The starting design is a nanobody modelled against a helical surface of the exodeoxyribonuclease 7 small subunit from Clostridium bornimense.

Target sequence: MKDFEKKSVALEQIVKNLEDENLTLDKAMKEYEKGVFLAKELMDMLDTAESKINVLTSQGEKKFIDEEEEL

Starting nanobody: QVQLVESGGGVVQPGRSLRLSCAASGSIDGIIIMGWYRQAPGKQRELVASIGSYSGITNYADSVKGRFTISRDNSKNTMYLQMNSLKPEDTAVYYCYALKELDDSGRYDDFADYWGQGTQVTVSS

The two are predicted to dock like this:
């Protein structure tokens, strides 16, 4: 999750950069698209973490059921 | 490594059209922008047009709005610049450009610029 925090800080900085009144078209275009990409990456990281939690929950439940059957 | 290869440049009369192509190859996953820059003799390189890979948003320099259209064929990893109503002022070397996120994402601003070799467009009578 350190990468998540670093990317979140990077995204916040991009938003601040886009508020600059002296921003050229070139810089604005690049900053905006970097921001879109980082936001997508952050969402993908959250989806991956949710999937890992679901798998671990299923594995724990299966182990518990198997132990009961051995009795 | 991204390789960009331009084609379609040439010499044309004012008022005519040209279509530039840029084929992208190599490590093209993570390209977030494709675009065209141009550099006329004695001038600085300037953005002409761009298209966001994820957003689909296009941008144009004021000098080409309404005359130039950028588009992308994702199935061929090829970008196009349709240049209509060409003027002598459009004479320049046109460069294909890509901005790519680097695979090593451990840093705050981890992106790289890639440039083609350029294709000459000359508009003269």
């Amino acid at each position: 999750m350190k990468d998540f925090e670093k990317k979140s800080v990077a995204l916040e900085q991009i938003v601040k950069n886009l508020e600059d009144e002296n921003l050229t078209l070139d810089k604005a275009m690049k900053e905006y698209e970097k921001g879109v990409f980082l936001a997508k990456e952050l969402m993908d990281m959250l989806d991956t973490a949710e999937s890992k939690i679901n798998v671990l929950t299923s594995q724990g439940e299966k182990k518990f059921i198997d132990e009961e059957e051995e009795l | 490594q991204v390789q960009l290869v331009e084609s379609g440049g040439g010499v044309v009369q004012p008022g005519r059209s040209l279509r530039l192509s840029c084929a992208a190859s190599g490590s093209i996953d993570g390209i977030i922008i494709m675009g065209w820059y141009r550099q006329a003799p004695g001038k600085q390189r300037e953005l002409v047009a761009s298209i966001g890979s994820y957003s689909g948003i296009t941008n144009y320099a004021d000098s080409v709005k309404g005359r130039f259209t950028i588009s992308r064929d994702n199935s061929k990893n090829t970008m196009y610049l349709q240049m209509n109503s060409l003027k002598p002022e459009d004479t320049a070397v046109y460069y294909c450009y890509a901005l790519k996120e680097l695979d090593d994402s451990g840093r705050y601003d981890d992106f790289a610029d890639y440039w083609g070799q350029g294709t000459q467009v000359t508009v003269s009578s």

The binder's CDR1 lies across target Met29, Lys30, Glu33, Lys34 and Phe37. CDR2 shares this patch and extends to Tyr32 and Lys40, while CDR3 covers Lys30, Lys34 and Phe37 and reaches Ala10. From the framework, Tyr37 hydrogen-bonds to target Asp26, and Leu47 rests on target Leu25 and Met29. All structures here are predicted, and every effect on binding is computed from them, not measured. Each mutant is built on and compared with the best design so far, the baseline.

The first mutant is Ser50Ala/Ser105Arg. Ser50 in CDR2 sits against target Met29, and Ser105 in CDR3 grazes target Asp3 and Lys7. Predicted affinity rises, and this becomes the baseline. Ala50 stays on Met29, while Arg105 finds no lasting partner. Hydrogen bonds appear from binder Tyr37 to target Lys30, and from the backbone at binder Ser53 and Tyr54 to target Glu33. Alanine may suit the nonpolar methionine better, though neither mutation is tested alone.

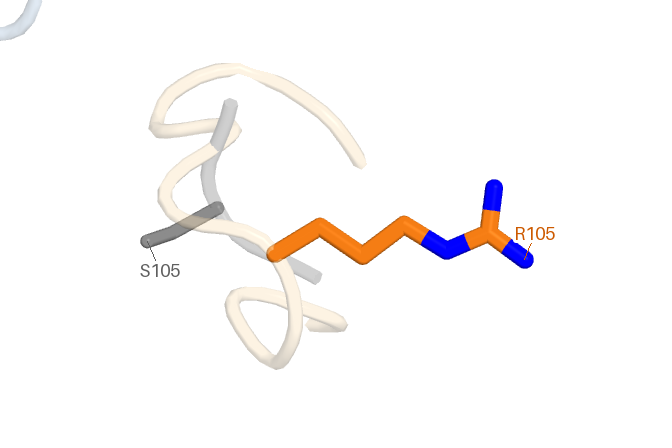
Ser105Arg, with the earlier binder laid onto the new pose, the old side chain gray and the new orange; target residues, blue elsewhere, are too distant to draw. Each close-up shows one of several predicted models, with close polar atoms joined by dashes; the text counts only contacts that most of the models share.

Ser53Asn/Glu101Ile/Gly106Arg alters CDR2 and CDR3. Ser53 bonds through its backbone to target Glu33, Glu101 touches target Phe37 near the like-charged Glu41, and Gly106 brushes target Lys6. The mutant comes out behind in the prediction. Asn53 keeps the bond, Ile101 keeps Phe37, and Arg106 has no stable contact. The contacts do not explain the loss.

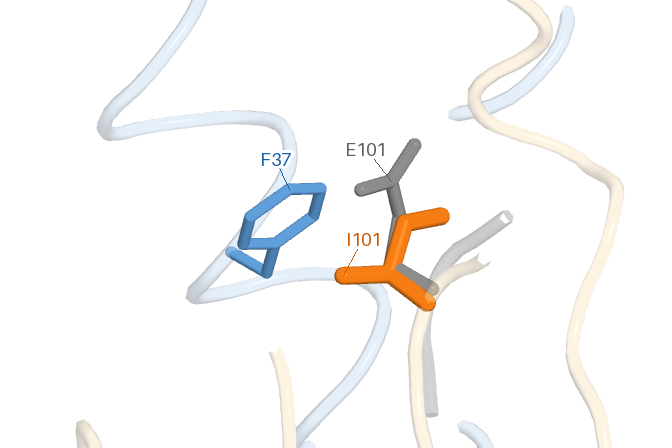
Glu101Ile beside target Phe37.

In Ile33Tyr/Asp103Glu/Tyr108Arg, the CDR1 isoleucine starts among target Met29, Lys30 and Glu33. In CDR3, Asp103 is unengaged and Tyr108 meets target Ala10. Predicted affinity falls sharply, and no reliable binding geometry emerges. Tyrosine may be too bulky at 33, but the other mutations could contribute.

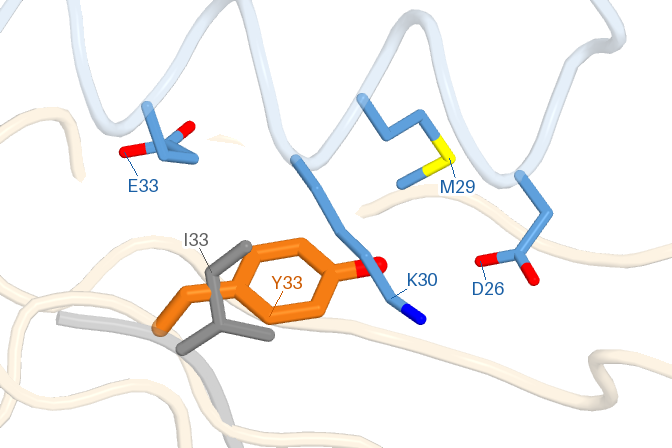
Ile33Tyr with target Asp26, Met29, Lys30 and Glu33.

Asn59Ser/Tyr97Arg replaces a CDR2 neighbour of target Met29 and a CDR3 ring lying on target Lys30. The pair is predicted to weaken binding greatly, leaving the nanobody's position uncertain. One plausible cause is arginine's positive charge beside the lysine.

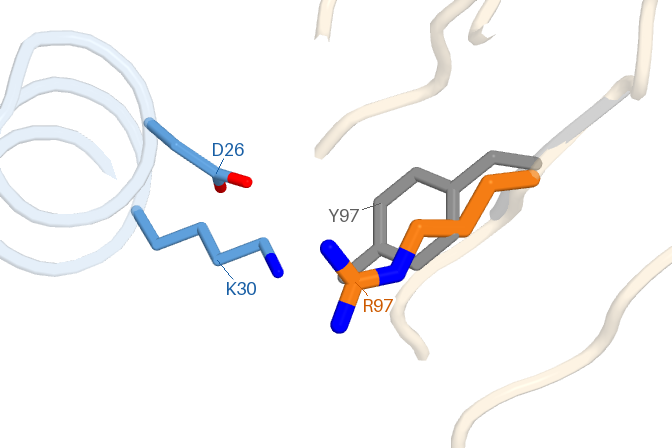
Tyr97Arg overlaid on the baseline pose, with target Asp26 and Lys30.

Tyr97Ser/Asp109Glu changes the same partner of Lys30, along with a CDR3 aspartate that has no regular contact. It is predicted to destabilize the complex severely, and the new contacts cannot be assigned. Serine is neutral, so the common problem may be loss of the ring, which can lie along a lysine's hydrocarbon stem.

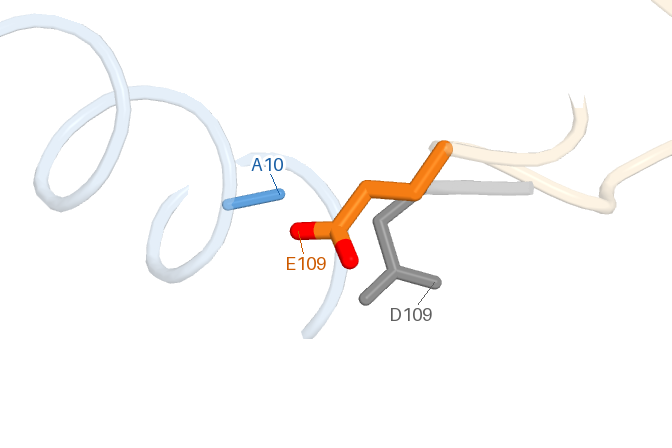
Asp109Glu near target Ala10.

Asn59Ile/Asp109Glu combines that mutation of the free aspartate with a change beside target Met29. Predicted affinity falls. Ile59 touches target Leu25 as well as Met29, and Glu109 stays free, but the hydrogen bonds gained in the first mutant disappear. The added packing may shift the binder. Because Glu109 is compatible with a defined pose here, Tyr97Ser is the likelier cause of the preceding collapse.

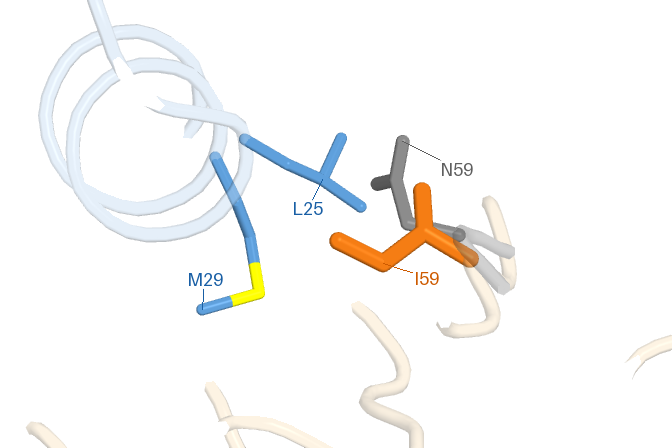
Asn59Ile with target Leu25 and Met29.

Tyr97Glu/Tyr108Met exchanges the CDR3 rings resting on target Lys30 and Ala10. This mutant comes out far behind in the prediction, without a dependable pose. Glutamate could in principle pair with lysine, yet positive, neutral and negative replacements at 97 have all fared badly. That points to the ring itself, although each had a companion mutation.

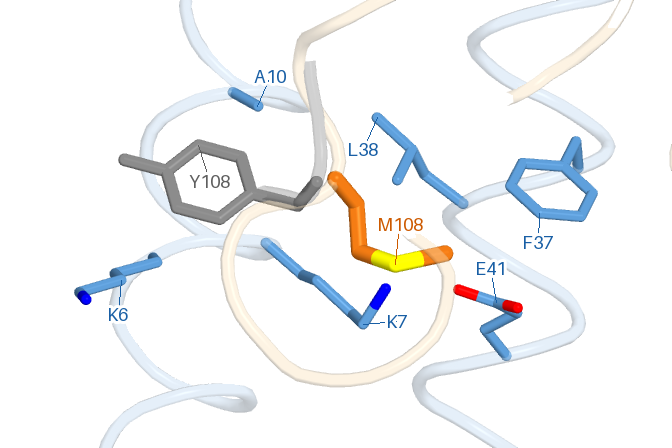
Tyr108Met overlaid on the baseline pose, with target Lys6, Lys7, Ala10, Phe37, Leu38 and Glu41.

Ala50Ser/Ser55Thr/Ile57Ser lies within CDR2, where Ala50 meets target Met29, Ser55 hydrogen-bonds to target Glu33 through side chain and backbone, and Ile57 leans on target Tyr32. Binding is predicted to weaken markedly, and the docking becomes unclear. The starting design tolerated Ser50, which casts suspicion on lost nonpolar bulk at 57 or crowding by threonine's methyl group.

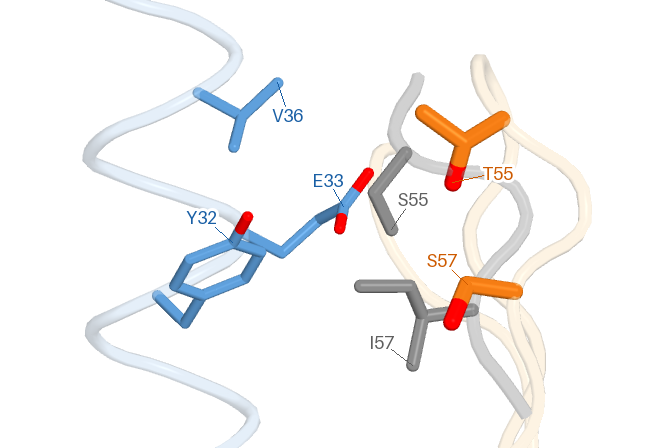
Ser55Thr and Ile57Ser overlaid on the baseline pose, with target Tyr32, Glu33 and Val36.

Ile32Gln/Ser53Gln/Leu99Val involves every CDR. Ile32 contacts target Glu33, Lys34 and Phe37, the Ser53 backbone bonds to Glu33, and Leu99 spans target Lys30 and Lys34. Predicted affinity falls steeply, with no trustworthy placement. A polar residue at 32 or a shorter one at 99 may spoil the packing, and Gln53 cannot be excluded.

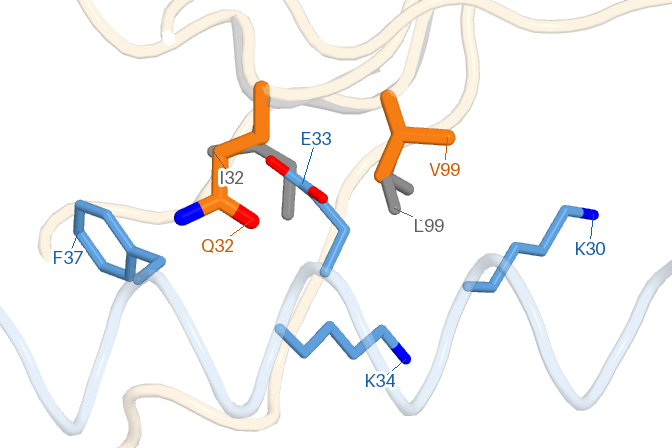
Ile32Gln and Leu99Val overlaid on the baseline pose, with target Lys30, Glu33, Lys34 and Phe37.

Next comes Tyr54Val/Tyr108Val. Tyr54 in CDR2 lies against target Phe37 and Lys40, its backbone bonded to Glu33, and Tyr108 touches target Ala10. The mutations are predicted to stabilize the complex, and both join the baseline. Val54 retains the bond and nestles against target Val36 and Phe37, while Val108 makes no persistent contact. A compact aliphatic group may fit that hydrophobic patch better, though removing the ring at 108 could also help.

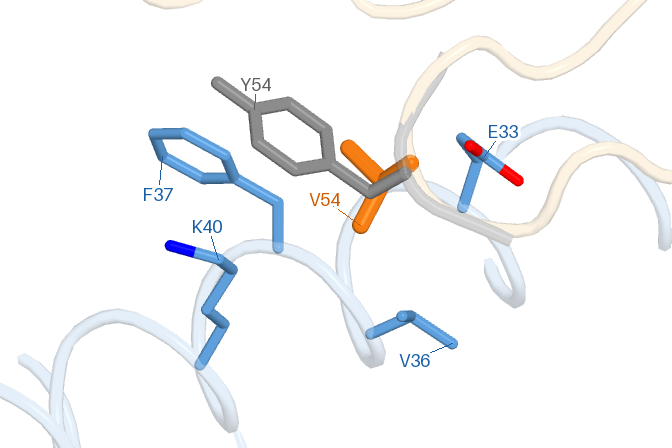
Tyr54Val with target Glu33, Val36, Phe37 and Lys40.

Ile57Thr/Asn59Asp changes the CDR2 residues on target Tyr32 and Met29. It comes out well behind in the prediction, too uncertain in pose to show contacts. Both replacements are more polar, and burying a carboxylate beside methionine is probably costly.

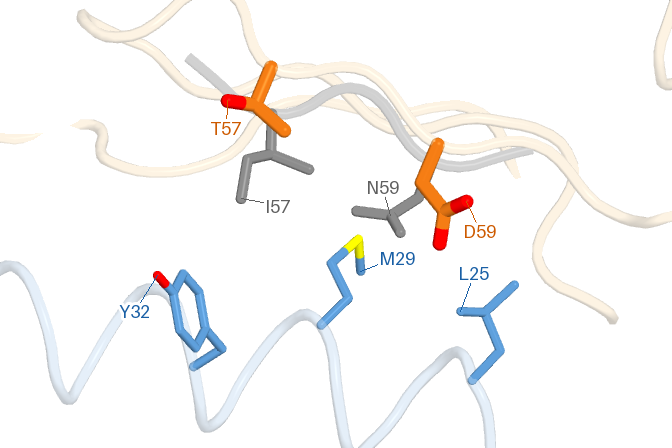
Ile57Thr and Asn59Asp overlaid on the baseline pose, with target Leu25, Met29 and Tyr32.

In Ile33Leu/Leu99Phe, the original isoleucine contacts target Met29, Lys30 and Glu33, and the original leucine contacts target Lys34. Predicted affinity falls a long way, and no clear arrangement remains. Both positions stay hydrophobic, so shape probably matters at one or both.

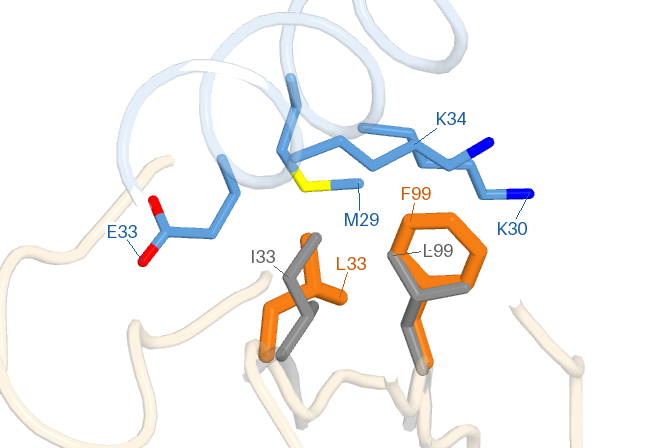
Ile33Leu and Leu99Phe overlaid on the baseline pose, with target Met29, Lys30, Glu33 and Lys34.

Ile32Ala/Leu102Val/Asp109Gly shortens the CDR1 side chain on target Glu33, Lys34 and Phe37, together with two unengaged CDR3 residues. The combination is predicted to strengthen binding and is carried forward. Ala32 touches only Phe37, Val102 stays free, and Gly109 skims target Lys7, Ala10 and Leu38. Binder Glu101 gains a salt bridge to Lys7, Val108 reaches target Asp3, and Val54 reaches target Lys40, while the backbone bonds from binder residues 53 to 55 to Glu33 are lost. Smaller residues may let CDR3 settle closer to the target, outweighing those bonds.

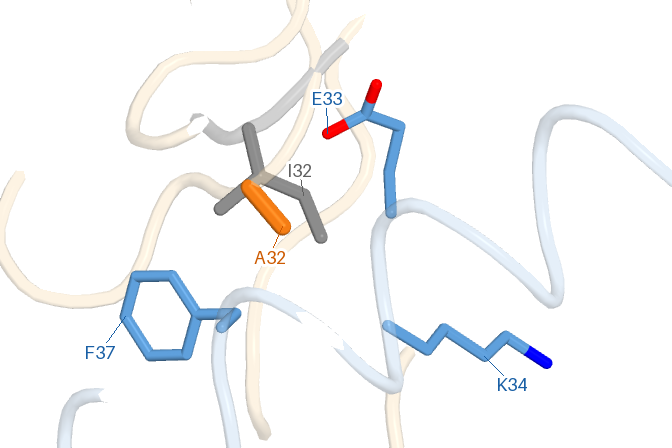
Ile32Ala with target Glu33, Lys34 and Phe37.

Ile57Leu/Ala112Asp varies the partner of target Tyr32 and a CDR3 alanine with no consistent contact. Predicted affinity is essentially unchanged, and the baseline stands. Leu57 still meets Tyr32 and Asp112 remains unpaired, suggesting that either aliphatic isomer serves at 57.

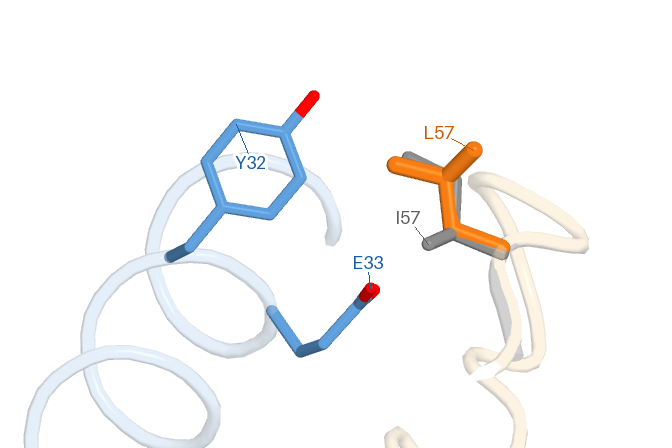
Ile57Leu with target Tyr32 and Glu33.

Ile57Leu/Asp113Glu joins the same change at target Tyr32 to one in CDR3, where Asp113 forms a salt bridge with target Lys30. The mutant comes out level in the prediction and is not adopted. Both interactions persist, so the bridge apparently accommodates a longer acid.

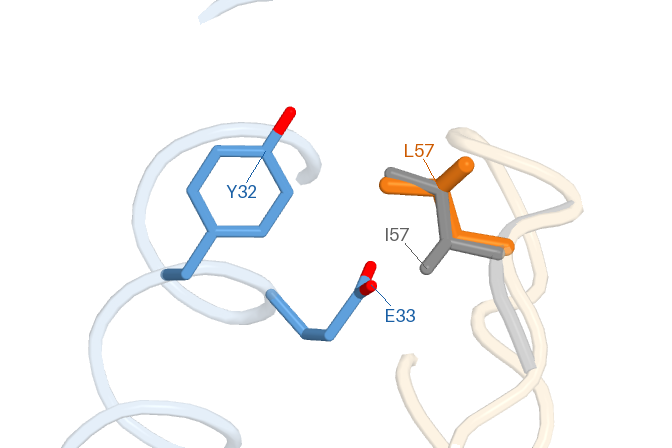
Ile57Leu beside target Tyr32 and Glu33.

Ile57Leu/Ala112Asp/Asp113Glu alters the Tyr32 contact, the free alanine and the Lys30 bridge together. Predicted binding again holds steady, leaving the baseline in place. Leu57 and Glu113 keep their partners and Asp112 finds none, consistent with an added charge that contributes little.

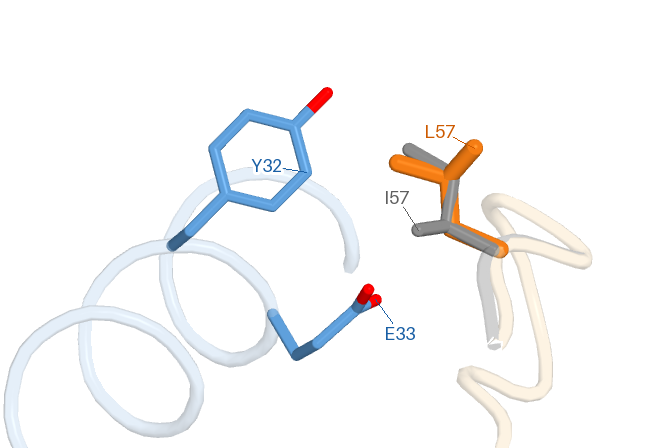
Ile57Leu in the triple mutant, with target Tyr32 and Glu33.

The best design overall is Ile32Ala/Ser50Ala/Tyr54Val/Leu102Val/Ser105Arg/Tyr108Val/Asp109Gly. It comes out far ahead of the start in the prediction, with a confidently modelled interface.

Final nanobody: QVQLVESGGGVVQPGRSLRLSCAASGSIDGIAIMGWYRQAPGKQRELVAAIGSVSGITNYADSVKGRFTISRDNSKNTMYLQMNSLKPEDTAVYYCYALKEVDDRGRVGDFADYWGQGTQVTVSS

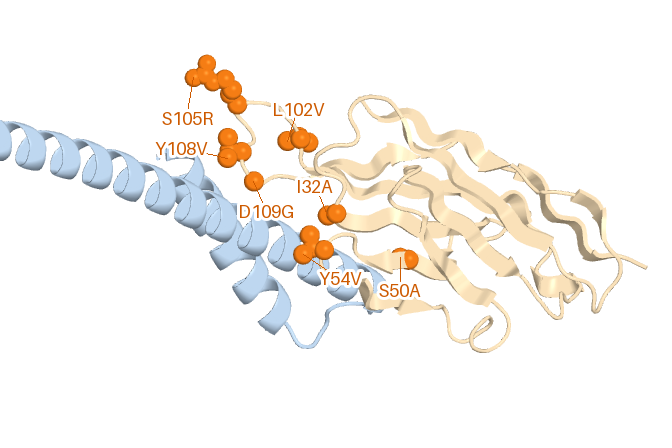
The final complex, with the target pale blue, the binder pale orange and side chains that differ from the start as orange spheres.

The predictions favor a binder that covers this target's exposed nonpolar groups with compact side chains: Ala50 on Met29, isoleucine or leucine at 57 on Tyr32, Val54 on Val36 and Phe37, and Ala32 on Phe37. They favor keeping binder Ile33, Tyr97, Leu99 and Phe111 over target Lys30 and Lys34, where hydrophobic shape appears important. Polar partners complete the interface: binder Tyr37 for target Asp26 and Lys30, Ser55 for Glu33, Glu101 for Lys7, and either acid at 113 for Lys30. Small residues at binder 108 and 109 accompany a closer approach of CDR3.

The predictions disfavor mutants that remove the ring at 97, reshape 33 and 99, put small polar residues at 57, or replace Asn59. Because the mutations came in groups, these preferences remain inferences, firmest where different replacements at one position agree.